# Fitting a minibinder to a run of prolines

A proline sits at the heart of this site, the second of five in a row in a loop of the target, a bacterial VWFA domain-containing protein. Such a stretch is stiff, and it offers nonpolar rings to lean on and backbone carbonyls to accept hydrogen bonds.

Target sequence: MRRLPVYLLLDTSGSMSGEPIEAVKNGVQVLVSTLRQDPYALETAYLSVITFDSTAHQAIPLTELSNFQPPPLNATGTTALGEALELLAERIDAEVARTTADAKGDWKPLVFIMTDGSPTDDWRKGLDRFKLARTGVVVACAAGHGADQTILKQITEVVVALDTADANTIRAFFKWVSASISTGSQKVEQGNKEVSGLDDLPPPPPEVNLVI

Starting minibinder, 66 residues: HEYTKEEIARRLYRYFVKRARQYKSKAEKERFIEKMKPFAAFFDKFYGISQEEYLRLLQEAFEEAQ

In the starting complex, the binder's first two helices meet around that proline, the target's Pro203. All structures here are computed, and every verdict on binding is a prediction from a modelled interface, not a measurement. Each variant is made from the running best and compared with it.

## 1. What does F32P do in the second helix?

Result: F32P is predicted to diminish binding greatly. The binder's Phe32 rests against the target's Asp199, and with proline there, no reliable complex emerges. Proline lacks the backbone NH that a helix uses for hydrogen bonding, so it may distort the helix as well as remove the aromatic contact.

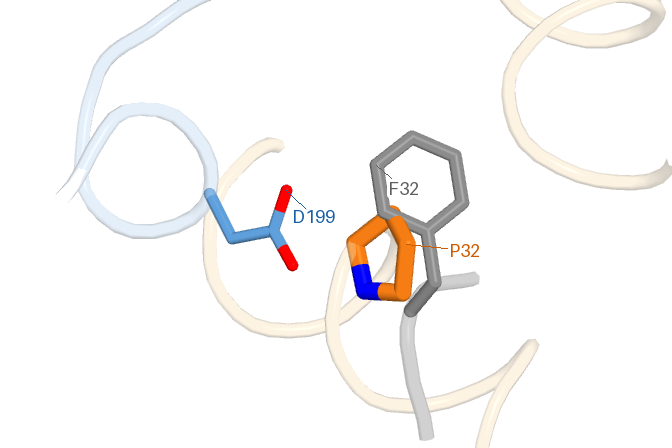
F32P overlaid on the earlier pose, with the old side chain gray, the new one orange and the target's Asp199 blue. Dashes in these pictures mark polar contacts in a single prediction; the discussion ignores those that don't recur across predictions.

## 2. What happens when F16L and F43V replace two rings?

Result: Predicted affinity rises sharply, and this pair becomes the running best. Both binder phenylalanines contact the target's Pro203. Val43, in the second helix, keeps that contact, while Leu16, in the first, has no lasting partner.

The binder's Tyr47 now hydrogen-bonds to the backbone of target Pro203 and exchanges Pro206 for Pro204, while binder Phe39 reaches target Asp200. The edits may let these neighbours settle more favorably, though neither can take sole credit.

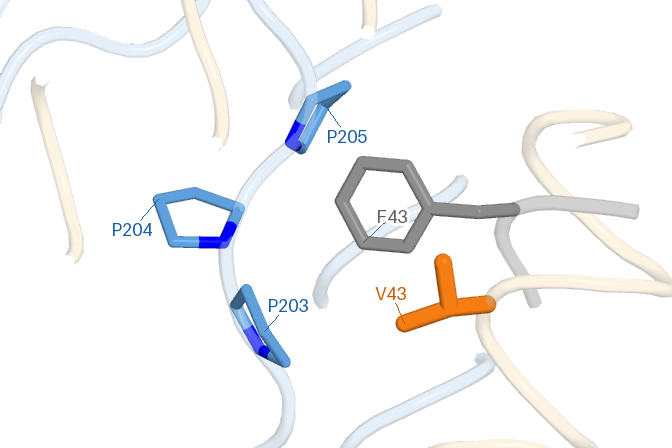
F43V beside the target's Pro203, Pro204 and Pro205.

## 3. How do Y3L and Y47R fare?

Result: The pair is predicted to be severely damaging. The binder's Tyr3, in the opening loop, lies against target Pro206 and Glu207, while its Tyr47 bonds to the Pro203 backbone and covers Pro204 and Pro205. The variant cannot be placed with confidence. Flat aromatic faces suit proline rings, so either loss could matter.

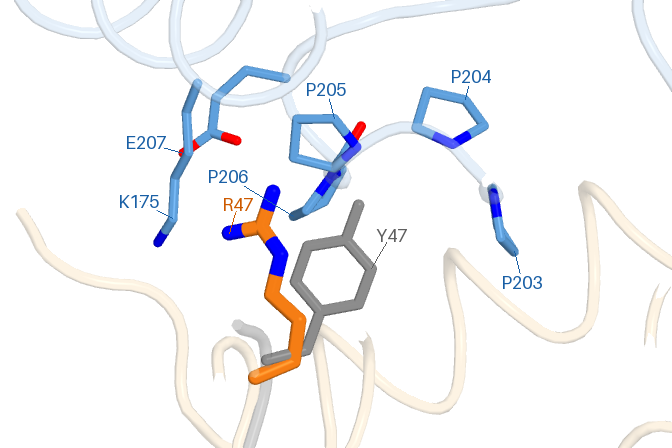
Y47R superimposed on the earlier pose, with the target's Lys175 and Pro203 through Glu207.

## 4. What follows from Y3G and I8L?

Result: The modelled interaction gets much weaker. Glycine at binder position 3 gives up the contacts with target Pro206 and Glu207, although Leu8 in the first helix meets Pro206, which Ile8 only grazes. Elsewhere, binder Phe42 gains target Gln186, and binder Phe46 moves from Lys175 to Ser178. Losing the tyrosine ring and loosening the loop is a plausible cause.

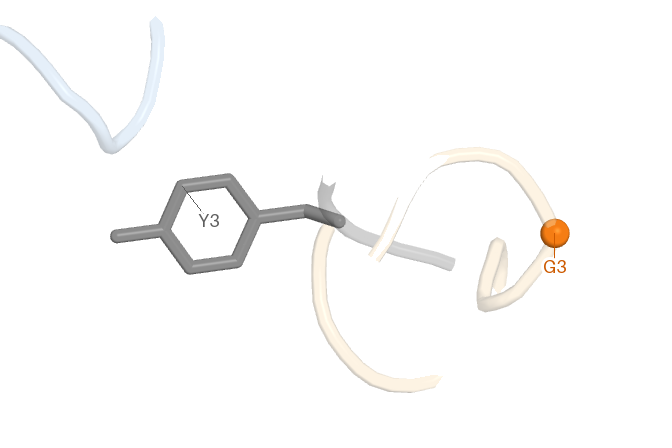
Y3G with the old binder laid onto the new pose, and no target residue near enough to draw.

## 5. What is the effect of R11H with A65M?

Result: This variant is far inferior by the score. Binder Arg11, in the first helix, contacts target Pro206 and hydrogen-bonds to its backbone, whereas Ala65, in the third, has no stable target contact. The variant has no dependable pose, so contacts cannot show which edit is responsible.

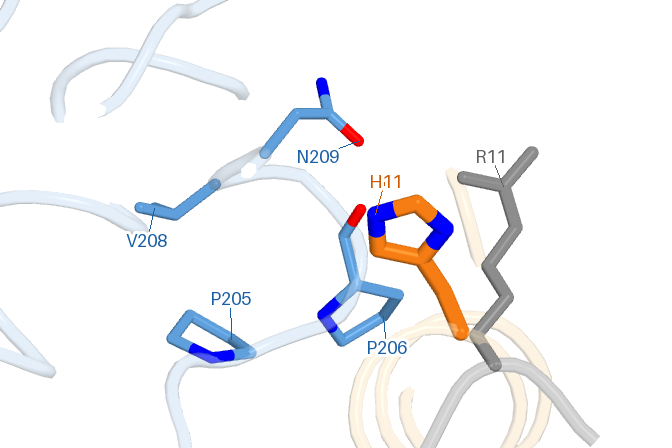
R11H overlaid on the earlier pose, near the target's Pro205, Pro206, Val208 and Asn209.

## 6. How do the branched side chains of F32V and F39I compare?

Result: Predicted affinity falls steeply. In the binder's second helix, Phe39 spans the target's Thr183 and Asp200 through Pro203, but Ile39 reaches only Pro202. Binder Val32 merely brushes target Asp199. Both replacements are smaller and less suited to a helix, so lost coverage and reduced stability may each contribute.

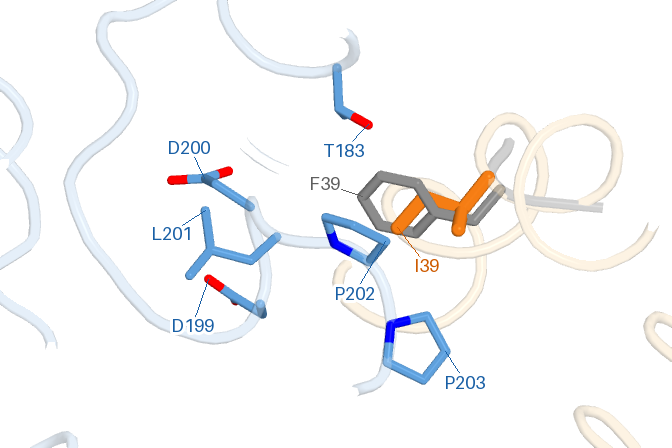
F39I with the target's Thr183 and Asp199 through Pro203.

## 7. What does removing one carbon with I33V do?

Result: I33V is predicted to diminish binding substantially. The binder's Ile33, in the second helix, has no persistent contact with the target, yet the variant yields no trustworthy pose. The contacts do not explain this, though the residue might support the binder's own fold.

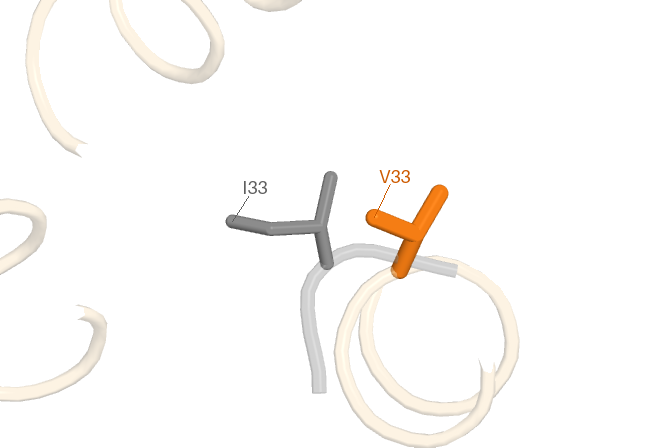
I33V superimposed on the earlier pose, with no target residue close enough to show.

## 8. What changes when F42T brings in a hydroxyl?

Result: F42T is predicted to boost binding, and it joins the running best. Binder Phe42, in the second helix, sits against the target's Ala179, Thr183 and Pro202. Threonine still contacts Ala179 and Pro202, and it forms a hydrogen bond to Thr183.

Nearby, binder Lys45 gains a salt bridge with target Asp38, and binder Phe46 gains Ser178 and Ser182. The smaller, polar side chain may let this helix sit closer to the target.

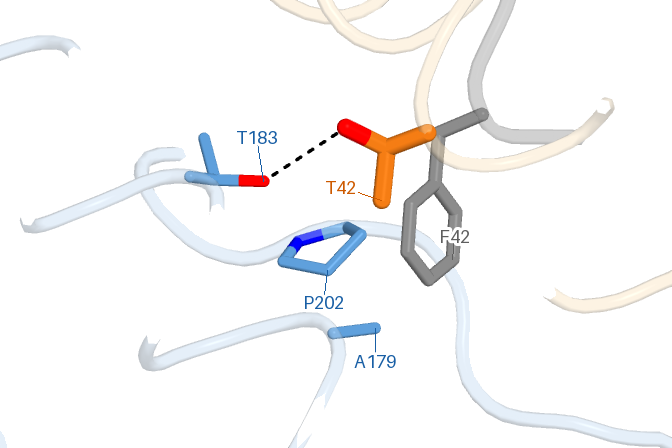
F42T among the target's Ala179, Thr183 and Pro202.

## 9. How does a different ring, F32H, perform?

Result: The modelled interaction becomes far weaker. Histidine might seem a natural partner for the target's Asp199, which binder Phe32 touches, but the variant has no convincing placement. Together with the proline and valine variants, this suggests that the position needs a large hydrophobic side chain.

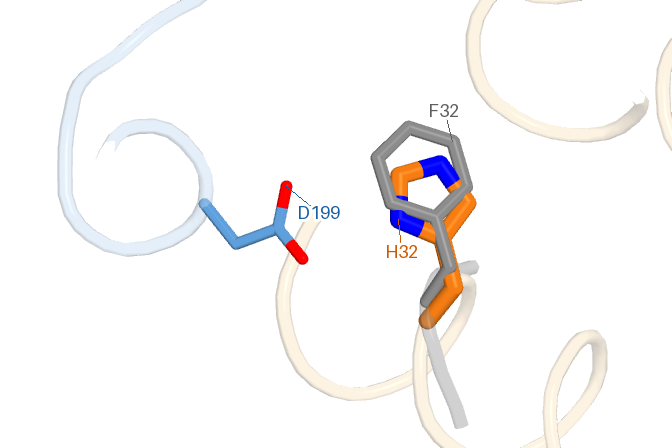
F32H laid onto the earlier pose beside the target's Asp199.

## 10. Where do Y15N and Y47L lead?

Result: Predicted affinity falls a long way, and the binder adopts a different pose. In its first helix, Tyr15 covers target Pro203 and Pro204, whereas Asn15 hydrogen-bonds to the Pro206 backbone. Binder Leu47 touches Pro203 but lacks tyrosine's bond to that backbone and its contacts with Lys175, Pro204 and Pro205. The new hydrogen bond apparently cannot make up for the missing rings.

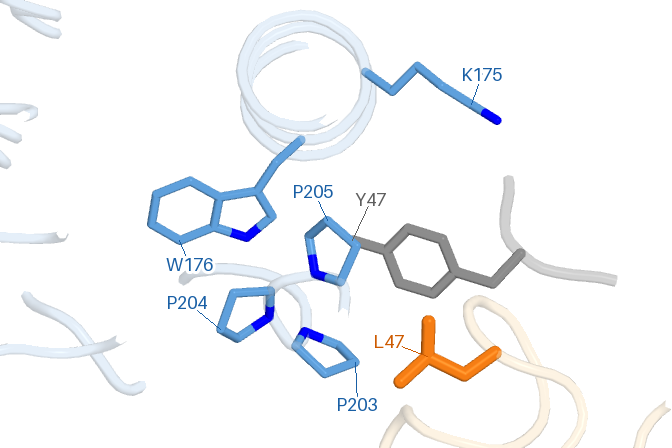
Y47L with the target's Lys175, Trp176 and Pro203 through Pro205.

## 11. What comes of F39A with F46M?

Result: The variant is inferior by the score. Binder Ala39 retains only target Pro202. In the same helix, Phe46 covers the target's Thr34, Lys175, Ser178, Ala179 and Ser182, of which Met46 keeps Lys175 and Ala179, adding a backbone hydrogen bond to the former.

The binder also loses its Lys45 salt bridge, its Tyr47 contact with Lys175 and a backbone bond from His1 to target Asn168. Reduced coverage probably explains the decline.

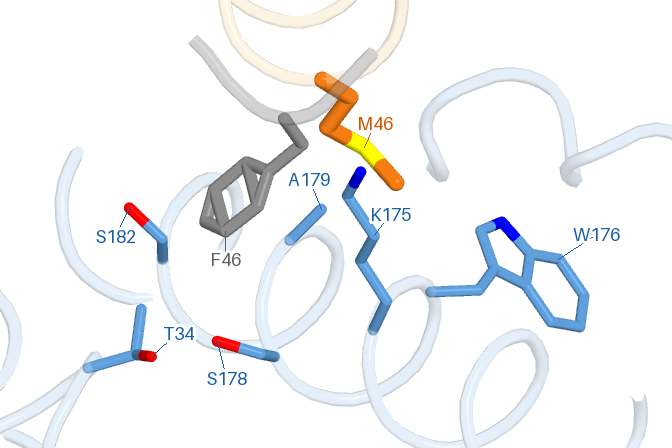
F46M facing the target's Thr34, Lys175, Trp176, Ser178, Ala179 and Ser182.

## 12. How does R11H behave alongside V43W?

Result: The combination is predicted to be advantageous, and both edits are carried forward. In the previous running best, binder Arg11 simply leans on target Pro206. His11 contacts Pro205 and Pro206 and hydrogen-bonds to the Pro204 backbone. Binder Trp43 keeps valine's contact with Pro203 and adds a bond to its backbone.

Binder Phe46 gains a backbone bond to target Lys175, while Tyr47 loses its bond to Pro203, His1 its bond to Asn168, and Ile8 its contact with Pro206. Rings bearing an NH plausibly suit prolines by combining packing with hydrogen bonding. Neither edit is isolated, however, and variant 5 shows R11H faring very differently in other company.

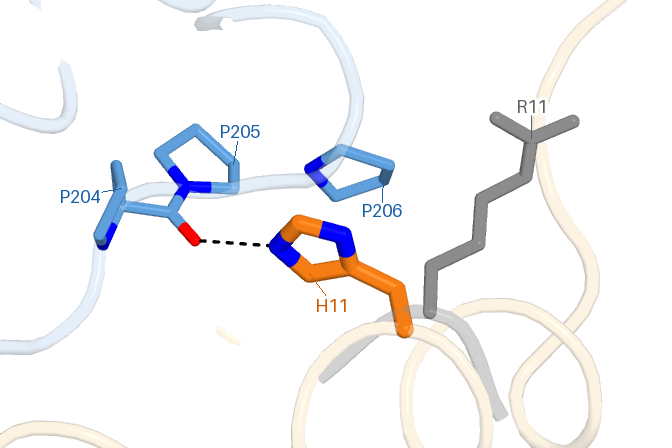
R11H alongside the target's Pro204, Pro205 and Pro206.

## 13. What do Y3L and F46R do together?

Result: They are predicted to be highly damaging, and no credible pose remains. The edits remove the binder's ring beside target Pro206 and Glu207, along with the ring covering the helical patch around Ala179. Arginine would also bring positive charge near the target's Lys175. Since Y3L appears in variant 3 too, it may share the blame.

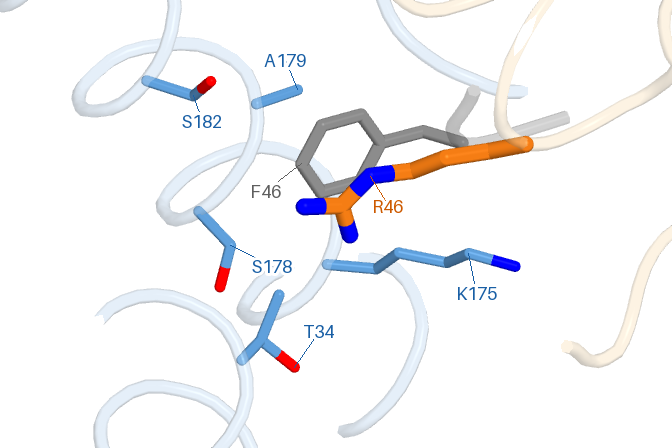
F46R overlaid on the earlier pose, with the target's Thr34, Lys175, Ser178, Ala179 and Ser182.

## 14. How does the interface respond to K35Q and K45R?

Result: Predicted affinity is essentially unchanged, and the running best stays. In the binder's second helix, Gln35 loses lysine's salt bridge to target Asp200 and only skims Asp199 and Asp200. Arg45 keeps the bridge to target Asp38, presses against it and adds a hydrogen bond to Ser182. The loss and gain may cancel, or both may be small.

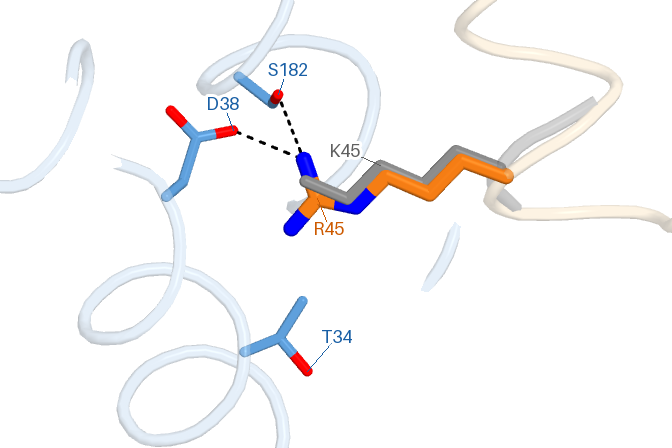
K45R near the target's Thr34, Asp38 and Ser182.

## 15. What does dropping a hydroxyl with Y3F change?

Result: Y3F is predicted to be tolerated, with no clear gain, and is not kept. Binder Phe3 meets target Pro206 and Glu207 as tyrosine does, suggesting that the ring matters more than the hydroxyl.

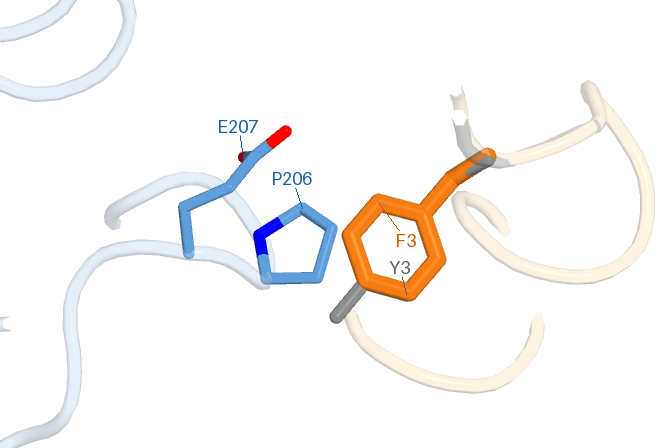
Y3F next to the target's Pro206 and Glu207.

## 16. What if Y3F comes with A9L?

Result: The variant is about level by the score, so neither edit is carried forward. Binder Phe3 again contacts target Pro206 and Glu207, and position 9, in the first helix, has no steady target partner as alanine or leucine. The binder regains the His1 backbone bond to Asn168 and the Ile8 contact with Pro206, without evident benefit.

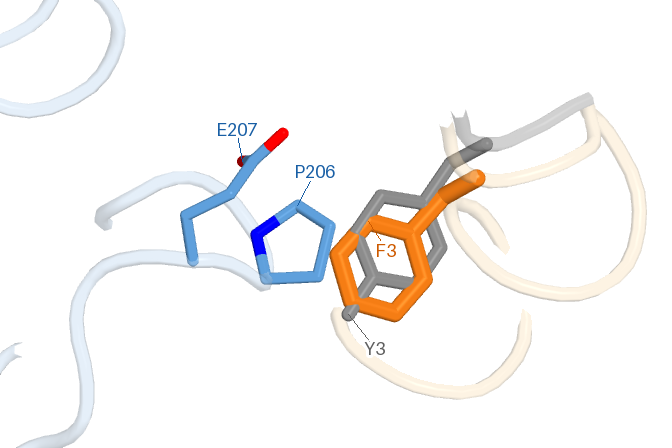
Y3F, here paired with A9L, beside the target's Pro206 and Glu207.

## What this target wants

The overall best is variant 12, which differs from the start by R11H, F16L, F42T and F43W. It is far superior to the start by the score, and its interface is predicted with confidence.

Final sequence: HEYTKEEIARHLYRYLVKRARQYKSKAEKERFIEKMKPFAATWDKFYGISQEEYLRLLQEAFEEAQ

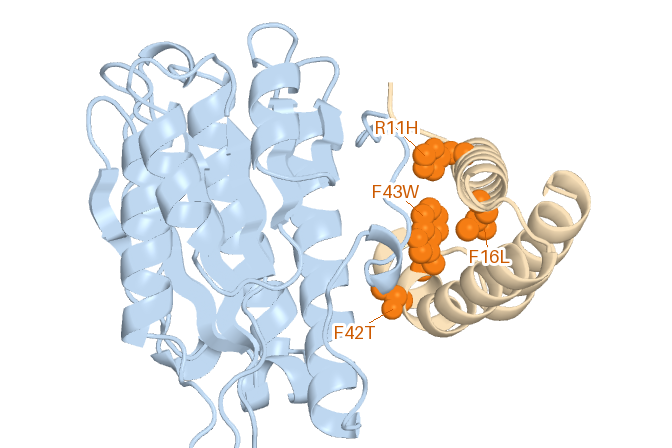
The final complex, with the target pale blue, the binder pale orange and side chains that differ from the start as orange spheres.

The predictions favor aromatic rings along the target's Pro202 to Pro206, supplied by binder Tyr3 (or phenylalanine), Tyr15, Phe39 and Tyr47. They also favor His11 and Trp43 as a pair, adding hydrogen bonds to that loop's backbone. Against the target's helices, they favor a small, polar threonine at binder position 42, a broad phenylalanine at 46 and a positive charge at 45 facing Asp38. Around target Asp199, the best design keeps Phe32, a salt bridge from Arg19 and a hydrogen bond from Tyr23.

The predictions disfavor proline or histidine at binder position 32 and valine at 33. They also weigh against nonaromatic replacements at 3, 15, 39, 46 and 47, although that evidence comes from paired edits.